The target is an Actinomycetes protein of the polyketide cyclase/dehydrase/lipid transport family, and the sequence here may be a single domain of it. The site combines a largely hydrophobic helical surface with neighboring strands and loops rich in arginine and other polar residues.

Target sequence: MITVSRTLQVAPSPSVVFAYLEDFTRTQEWDPGTVTTTRSDPPGTALGVGAHFHNVSTYRGRETQLDYVCTVHEQDRHLVFEGRNRTVHAADDLTLAPSATGGTVVTYRARFAFQRWVRYVEPFLRRGFEPIADETVARLTEVLDRLP

The binder is a 125-residue nanobody, numbered sequentially along its chain rather than by an antibody scheme.

Starting nanobody: QVQLVESGGGSVQAGGSLRLSCAASGYIDNAFLMGWFRQAPGKEREGVAALFPYDGSPYYADSVKGRFTVSLDNAKNTVYLQMNSLKPEDTALYYCAALTFDDSDGEPSDPKLYWGQGTQVTVSA

The two are predicted to dock like this:
């Protein structure tokens, strides 16, 4: 299993940040690899645990499709989205805490589980994900700091 | 179907150099990661050096960093491992590997890890 973790501090309050992040379709705006993220549940389905999304992403020239579900929705504090296809199980874990300056500290943990052969290539894959995580943090910080 | 054929192994004295080649045959255009692994007797297979063909980014095990260089010739579908300042502890069977996807129909497919048969590198004191 590969885990990448970053912490960022942004100006908006936890409630403003949470309202943005709970809509996983917004990954199109802040996740550099995402081509599209769309709702895959019936129209009008509320956000929260059980909300379903379809993600199309690219990484180093490869397209990947994952079906995501929100598995944790703790108002203003914690969101988890779990994505799956035949070969990958991904989890995007976002925790929010008030900062001393009235904003929000966001901890983003991305976890990836692949088939057992990943044991041989895991060190190289982990190193390959680190620059993408840095880019994601930079873009997410920029997007969140612009929220009204 | 992808086949990987290693060459360039042999015996060398400590401090010497060898260059390994891995020719990929079959449809390899979608290789995501290509690289070199090694296995010494009684030990587990370990990663040595790899690169992502998309942008050429190389990565190395700490034990070989600064001594080994991985590179790719896209025109020949060949990945190389230049091994300098060889040590007796570098003695192993060296395998080429490629992580690929079969997405010929435009849909992402399961990744597949292909292995070569290996080439022996022996470094004497």

All structures here are modeled, so every effect on binding is a prediction, not a measurement.

At the start, the nanobody's framework covers target Tyr120 and Phe124, CDR2 surrounds target Arg60, and CDR1 and CDR3 share target Arg62. CDR3 also reaches target Arg86, Thr87 and Trp117. Each step modifies the running best and is compared with it.

## Step 1: E107Y, P108N, D110R

With these three CDR3 substitutions, predicted affinity increases. Binder Glu107 had no stable contact, whereas Tyr107 lies against target Gln65, Asp67 and Asn85, hydrogen-bonds to Asp67 and pairs its backbone with that of Arg86. Binder Gly106 and Ser109 add backbone hydrogen bonds to target Gln65 and Thr87, while position 108 still only grazes the target.

There are apparent costs. Binder Arg110 replaces a salt bridge to target Arg86 with packing between like charges, and binder Asp103 loses its salt bridge to target Arg62. Better seating of the loop plausibly outweighs these, though no substitution is isolated. All three carry forward.

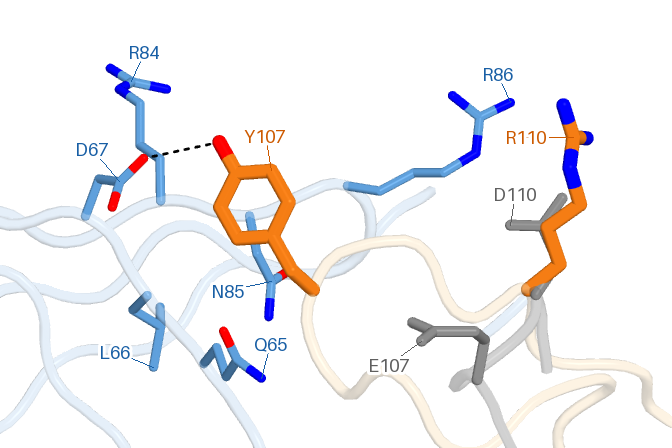
E107Y and D110R near target Gln65, Asp67, Asn85 and Arg86, with the old binder laid onto the new pose, old side chains gray, new ones orange and target residues blue. The close-ups each come from a single predicted structure, whose polar contacts are dashed; some don't hold up in repeat predictions, and the text doesn't count them.

## Step 2: F32I, F101L, S104T

Predicted affinity decreases with this set. Binder Ile32 in CDR1 and Leu101 in CDR3 still touch target Arg62, but position 32 loses target Tyr59, and binder Ser109 loses its bond to target Thr87. Position 104 stays off the interface. Flat aromatic rings may suit the arginine better than branched aliphatic chains do. The running best stands.

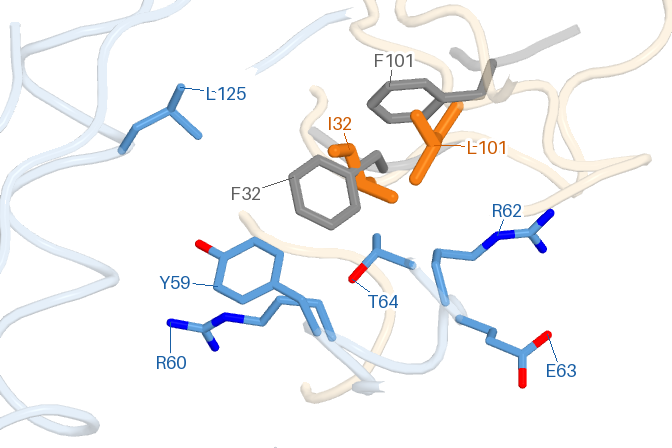
F32I and F101L beside target Tyr59 and Arg62.

## Step 3: F52Y

Adding a hydroxyl to this CDR2 ring increases predicted affinity. Binder Tyr52 keeps the packing on target Arg60 and Gly128, gives up Leu125, and hydrogen-bonds to the backbone of Phe124. Framework Phe37 also picks up target Val121. Since this is the only substitution, the gain belongs to it, most likely through the new bond to the helix. Tyr52 joins the running best.

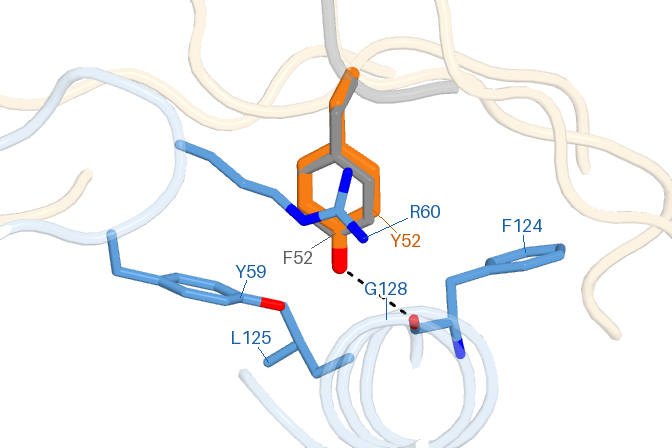
F52Y among target Arg60, Phe124, Leu125 and Gly128.

## Step 4: D29P, N30G, K112P

These substitutions, two in CDR1 and one in CDR3, decrease predicted affinity sharply. None of the original residues had a lasting contact, and the replacements only brush target Arg62 or Trp117. Elsewhere, binder Gly106 and Tyr107 lose their backbone pairing with the target, and Tyr52 leaves target Gly128. Salt bridges from binder Asp62 and Asp103 to target Arg127 and Arg62, respectively, do not compensate. Proline and glycine change backbone preferences, so altered loop shape is a reasonable guess. The set is dropped.

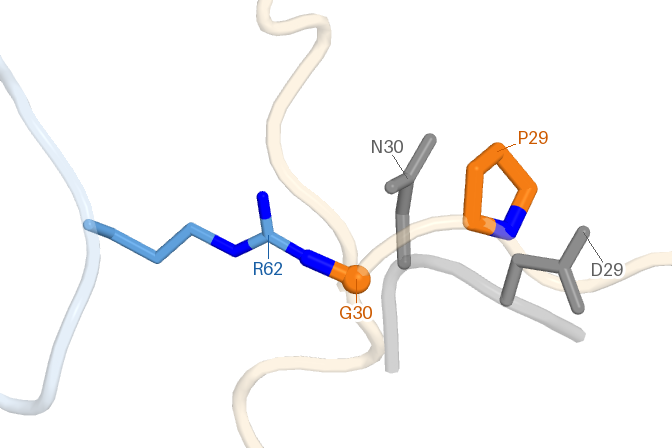
D29P and N30G near target Arg62.

## Step 5: F32E, G106K, R110Y

Here predicted affinity decreases steeply, and the pose shifts. Binder Glu32 gains a salt bridge to target Arg60 and a hydrogen bond to target Tyr59, while binder Tyr110 moves from target Arg86 to Thr87. But binder Lys106 makes neither of the glycine's backbone bonds, and Tyr52 loses its bond to the helix. Complementary charge seems a poor exchange for the established fit, and nothing is kept.

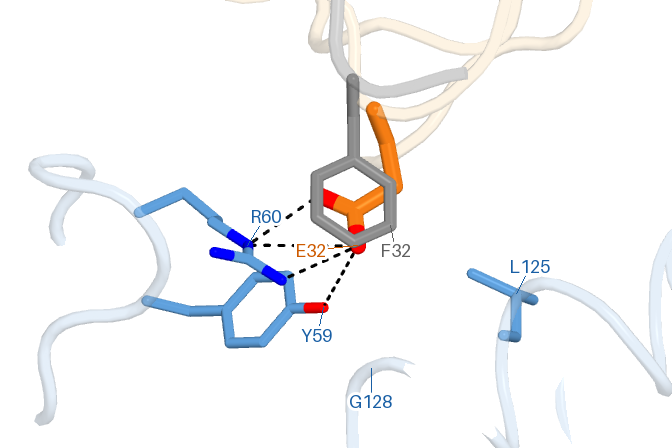
F32E near target Tyr59 and Arg60, with the old binder laid onto the new pose.

## Step 6: Y54R, L99F, S109F

The combination decreases predicted affinity and moves the nanobody on the target. In CDR2, Arg54 abandons target Arg60 and Gly61 for Ile132 and a salt bridge with Glu135. In CDR3, Phe99 adds target Leu125 to its Trp117 contact, and Phe109 trades a bond to target Thr87 for packing on Thr64 and Val88. Binder Phe32, Leu33 and Phe37 each lose a partner, suggesting that the new contacts disrupt the original seating. All three are discarded.

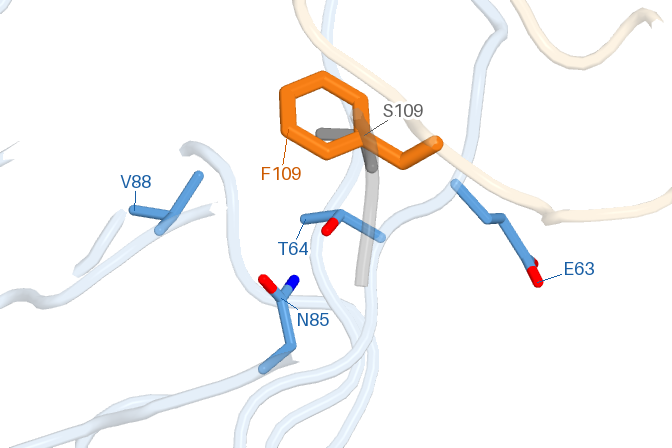
S109F near target Thr64 and Val88, with the old binder laid onto the new pose.

## Step 7: N30G

Predicted affinity is essentially unchanged by N30G. Neither asparagine nor glycine at this CDR1 position holds a contact, and the loss of packing by binder Phe37 and Leu113 on target Val121 has no evident cost. The glycine alone therefore does not account for step 4. The running best keeps Asn30.

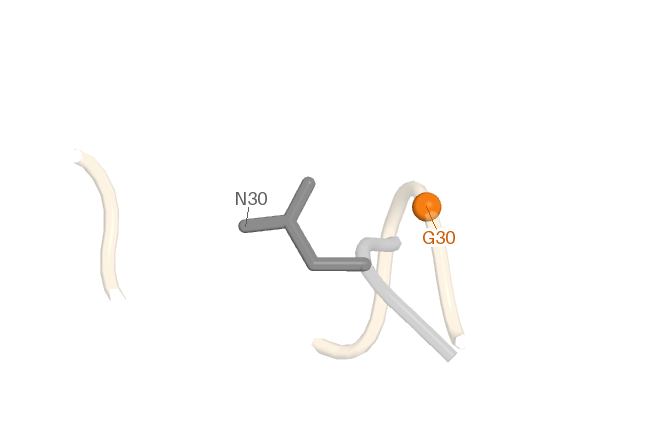
N30G, with no target residue close enough to be drawn.

## Step 8: L99Y, Y107G, P111A

A large decrease in predicted affinity follows these CDR3 substitutions. Binder Tyr99 and Ala111 both stay on target Trp117, although position 111 loses target Thr87. Binder Gly107 only skims the surface the tyrosine covered, and the backbone pairing of positions 106 and 107 with the target disappears. Removal of that ring is the likeliest cause, though it is not tested alone. The running best is unchanged.

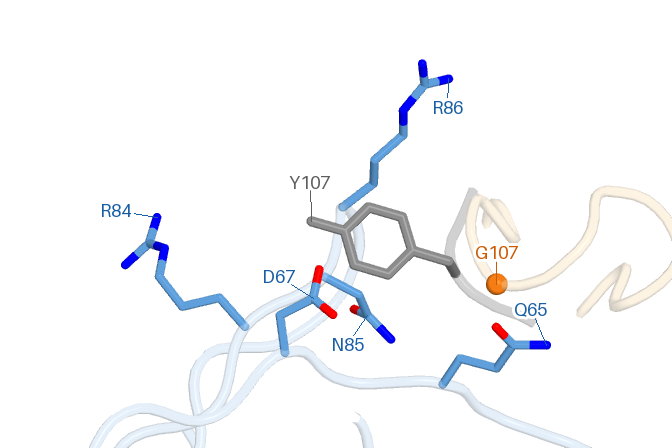
Y107G opposite target Gln65, Asp67, Asn85 and Arg86.

## Step 9: Y59W

On its own, this CDR2 substitution decreases predicted affinity greatly. Binder Tyr59 hydrogen-bonded to target Arg60 while resting on Phe124, Arg127 and Gly128. Tryptophan keeps Phe124 and Arg127 and adds Pro123, but loses the hydrogen bond and Gly128. Binder Tyr52 also comes away from that glycine. The position seems to need both the hydroxyl and the smaller ring, so the tyrosine stays.

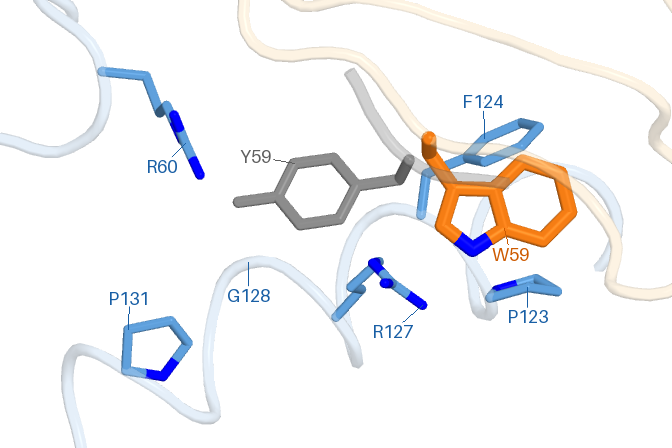
Y59W beside target Arg60, Pro123, Phe124, Arg127 and Gly128.

## Step 10: D29P, P58A, P111A

Together, these increase predicted affinity. Position 29 in CDR1 and position 58 in CDR2 have no regular contacts before or after. In CDR3, Ala111 keeps target Trp117 but not Thr87, and binder Phe32 newly reaches target Arg60. The contacts explain little; moving prolines may let the loops settle differently. D29P and P111A are evidently tolerable in this company, despite steps 4 and 8. All three enter the running best.

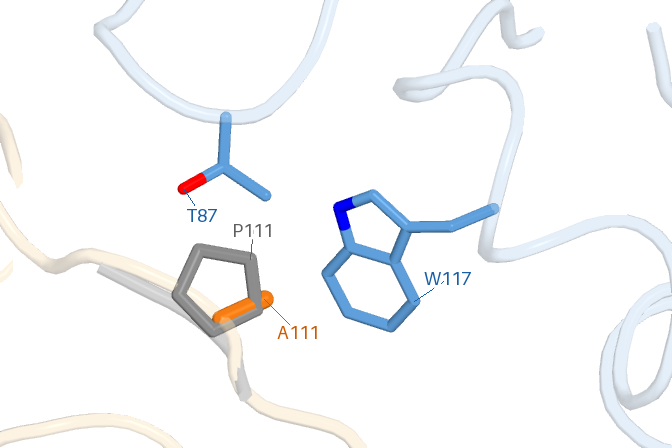
P111A next to target Thr87 and Trp117.

## Step 11: N30G, A31I, Y52F

Predicted affinity decreases markedly with this trio. Binder Phe52 still packs on target Arg60 and Gly128 but cannot hydrogen-bond to the Phe124 backbone. Binder Asp62 regains its salt bridge to target Arg127, and CDR1 positions 30 and 31 remain out of contact. The missing hydroxyl probably contributes, and the β-branched Ile31 might disturb CDR1, though the contacts do not show this. None is retained.

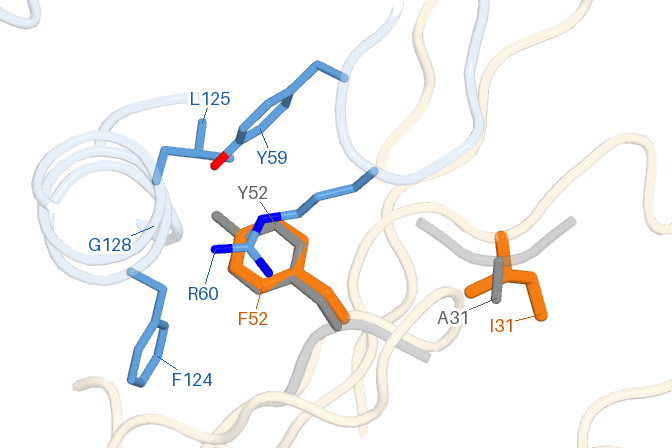
Y52F and A31I, with target Arg60, Phe124 and Gly128.

## Step 12: N30G, Y52F, D102E

This version decreases predicted affinity, though by less than step 11. Binder position 30 and CDR3 position 102 stay clear of the target with either residue. Binder Phe52 recovers packing on target Leu125 but lacks the bond to the helix, which is the simplest explanation. The running best holds.

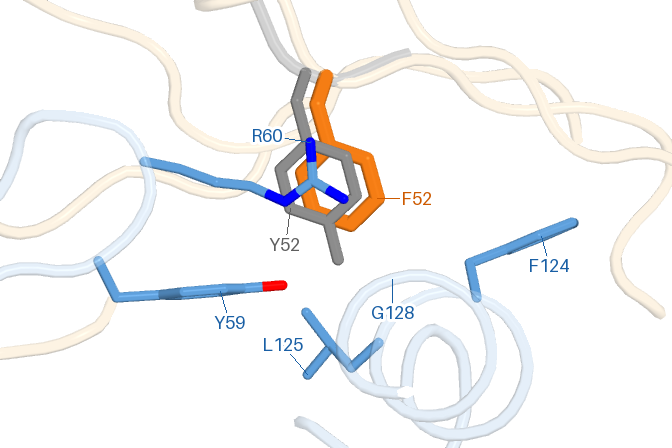
Y52F near target Arg60, Phe124, Leu125 and Gly128.

## Step 13: N30G, Y52F, K112P

The result is a decrease in predicted affinity. Binder Phe52 again exchanges its hydrogen bond for target Leu125. Binder Gly30 gains a backbone bond to target Arg62, and Pro112, like the lysine, hardly meets target Trp117. Binder Leu99 leaves that tryptophan, and Tyr107 loses target Asn85 and its pairing with Arg86. As in step 4, Pro112 accompanies a loosened CDR3, but its own cost is unresolved. The set is not adopted.

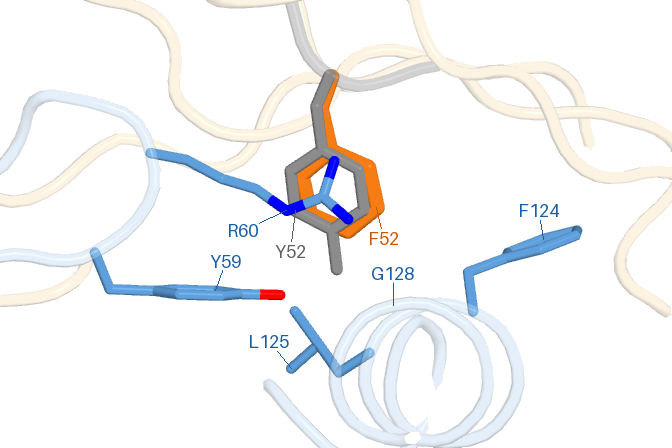
Y52F facing target Arg60, Phe124, Leu125 and Gly128.

## Step 14: Y52K, F101L, G106S

Predicted affinity decreases drastically, and the model finds no reliable binding arrangement, so new contacts cannot be assigned. The substitutions remove the binder rings that sat on target Arg60 and Arg62, along with the glycine that paired with target Gln65. Lysine could also be repelled by Arg60. Any of these might contribute, and none carries forward.

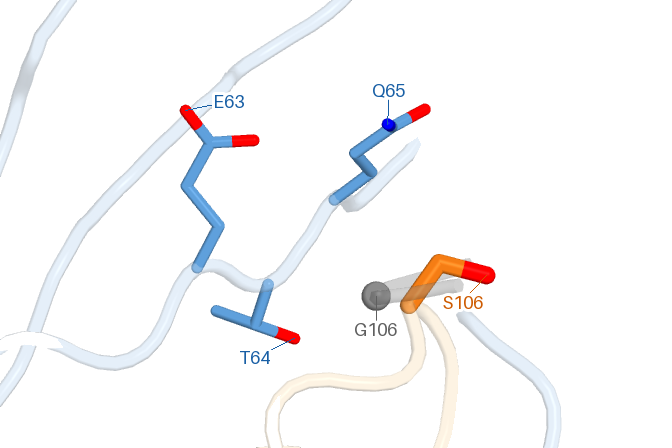
G106S near target Glu63, Thr64 and Gln65.

## Step 15: Y52F

Made alone, this reversal decreases predicted affinity. The binder loses its hydrogen bond to the target Phe124 backbone, and neither packing on target Leu125 nor the salt bridge from binder Asp62 to target Arg127 makes up for it. This mirrors step 3 and could account for steps 12 and 13, while the larger drop in step 11 casts suspicion on Ile31. Tyr52 remains.

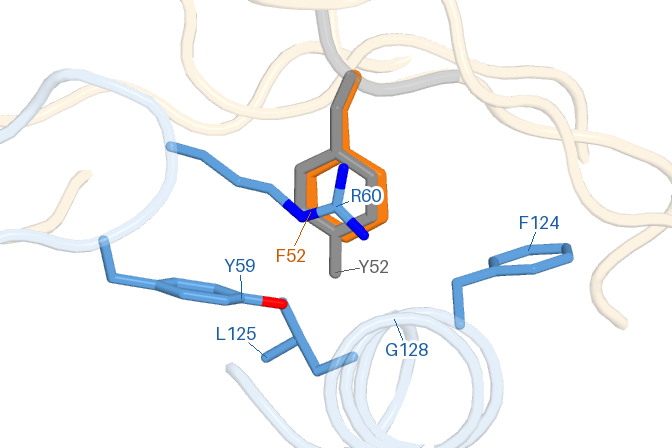
Y52F alongside target Phe124, Leu125 and Gly128.

## Step 16: D55E, F101M, N108H

These three bring a large decrease in predicted affinity. In CDR2, Glu55 preserves the salt bridge to target Arg60, but neighboring Ser57 loses its bond to that arginine. In CDR3, Met101 replaces ring packing on target Arg62 with a backbone bond and a Thr87 contact. Binder His108 packs on target Arg86, while Tyr107 loses its backbone pairing there. The new residues may unsettle their neighbors, and the set is rejected.

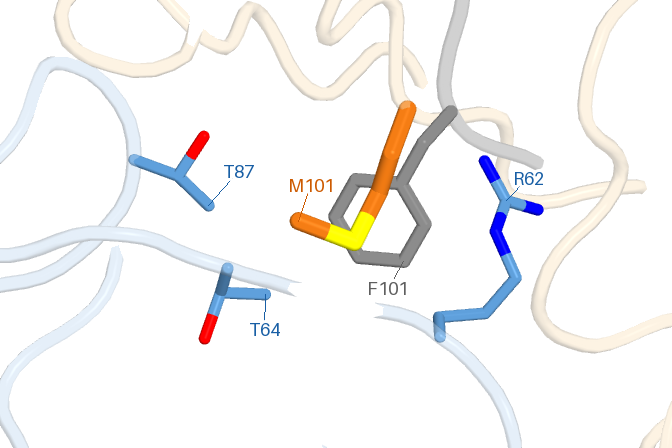
F101M near target Arg62, Thr64 and Thr87.

## Step 17: Y54F, N108T, A111L

With this set, predicted affinity decreases. Binder Phe54 keeps the tyrosine's packing on target Arg60 and Gly61. Binder Thr108 adds a backbone bond to target Arg86, and Leu111 extends from target Trp117 to Thr87 and Phe114. The contacts look richer and do not explain the loss. The running best stays in place.

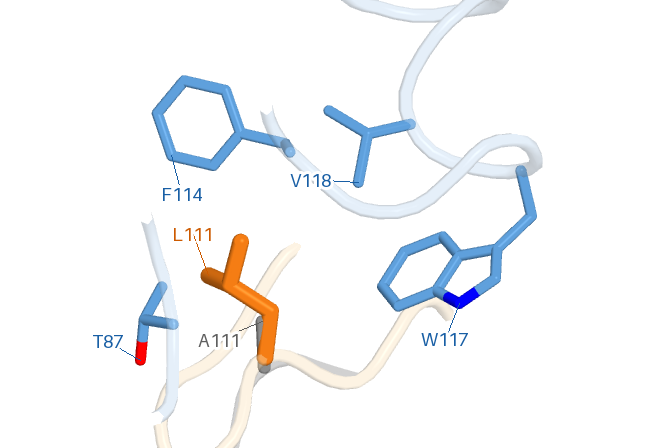
A111L among target Thr87, Phe114 and Trp117.

## Step 18: S57R

This single CDR2 substitution decreases predicted affinity severely. Binder Ser57 hydrogen-bonded to target Arg60, whereas the long, like-charged arginine scarcely reaches it, probably because of repulsion or poor fit. The effects spread to CDR3, where Gly106 loses its pairing with target Gln65, and Tyr107 loses its bond to target Asp67 and packing on Asn85. New backbone bonds to target Arg62 do not compensate. Ser57 is kept.

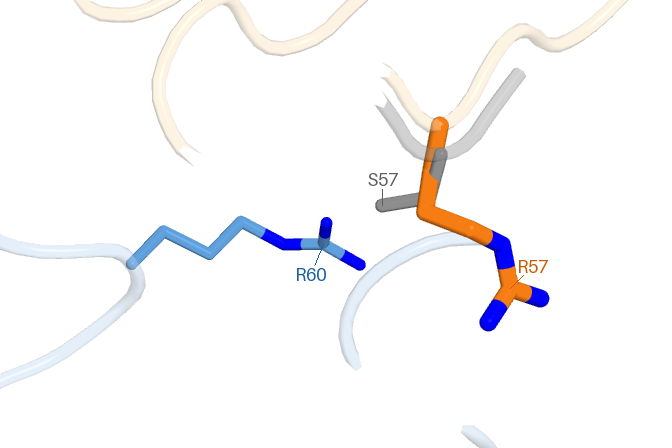
S57R beside target Arg60.

## The resulting design

The overall best comes from step 10 and carries D29P, F52Y, P58A, E107Y, P108N, D110R and P111A. Its predicted affinity is far above that of the start, and its interface is modeled with confidence.

Final nanobody: QVQLVESGGGSVQAGGSLRLSCAASGYIPNAFLMGWFRQAPGKEREGVAALYPYDGSAYYADSVKGRFTVSLDNAKNTVYLQMNSLKPEDTALYYCAALTFDDSDGYNSRAKLYWGQGTQVTVSA

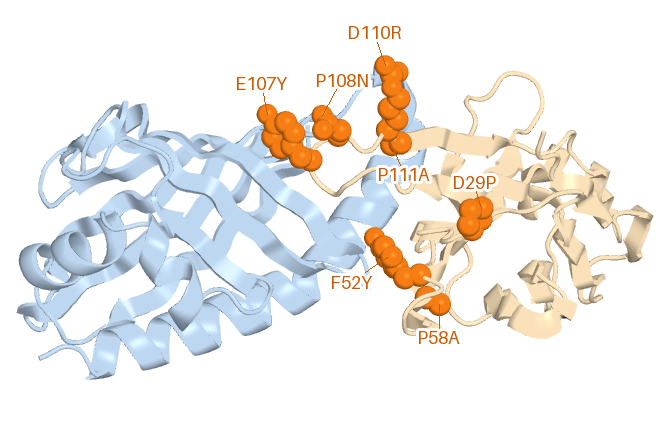
The whole final complex, with the target pale blue, the binder pale orange and side chains that differ from the start as orange spheres.

## What this target wants

The predictions favor hydrophobic cover for the helical surface, supplied by binder Leu33, Phe37, Ala50, Leu99, Leu113 and Trp115 over target Trp117, Tyr120, Val121 and Phe124.

Around target Arg60, they favor a precise CDR2 arrangement. The best evidence, from single substitutions, supports tyrosine at binder 52 to bond to the helix backbone, and tyrosine at 59 and a small polar residue at 57 to bond to the arginine. Binder Tyr54 and Asp55 complete that setting.

Combined substitutions suggest, less firmly, keeping aromatic rings at binder 32 and 101 against target Arg62, and Gly106 and Tyr107 pairing with the backbone at target Gln65 and Arg86.

The predictions argue against removing the hydroxyl at binder 52, enlarging 59 to tryptophan or placing arginine at 57. Extra salt bridges or packing are no assurance of higher predicted affinity, especially when they displace the hydrogen bonds that seat CDR2 and CDR3.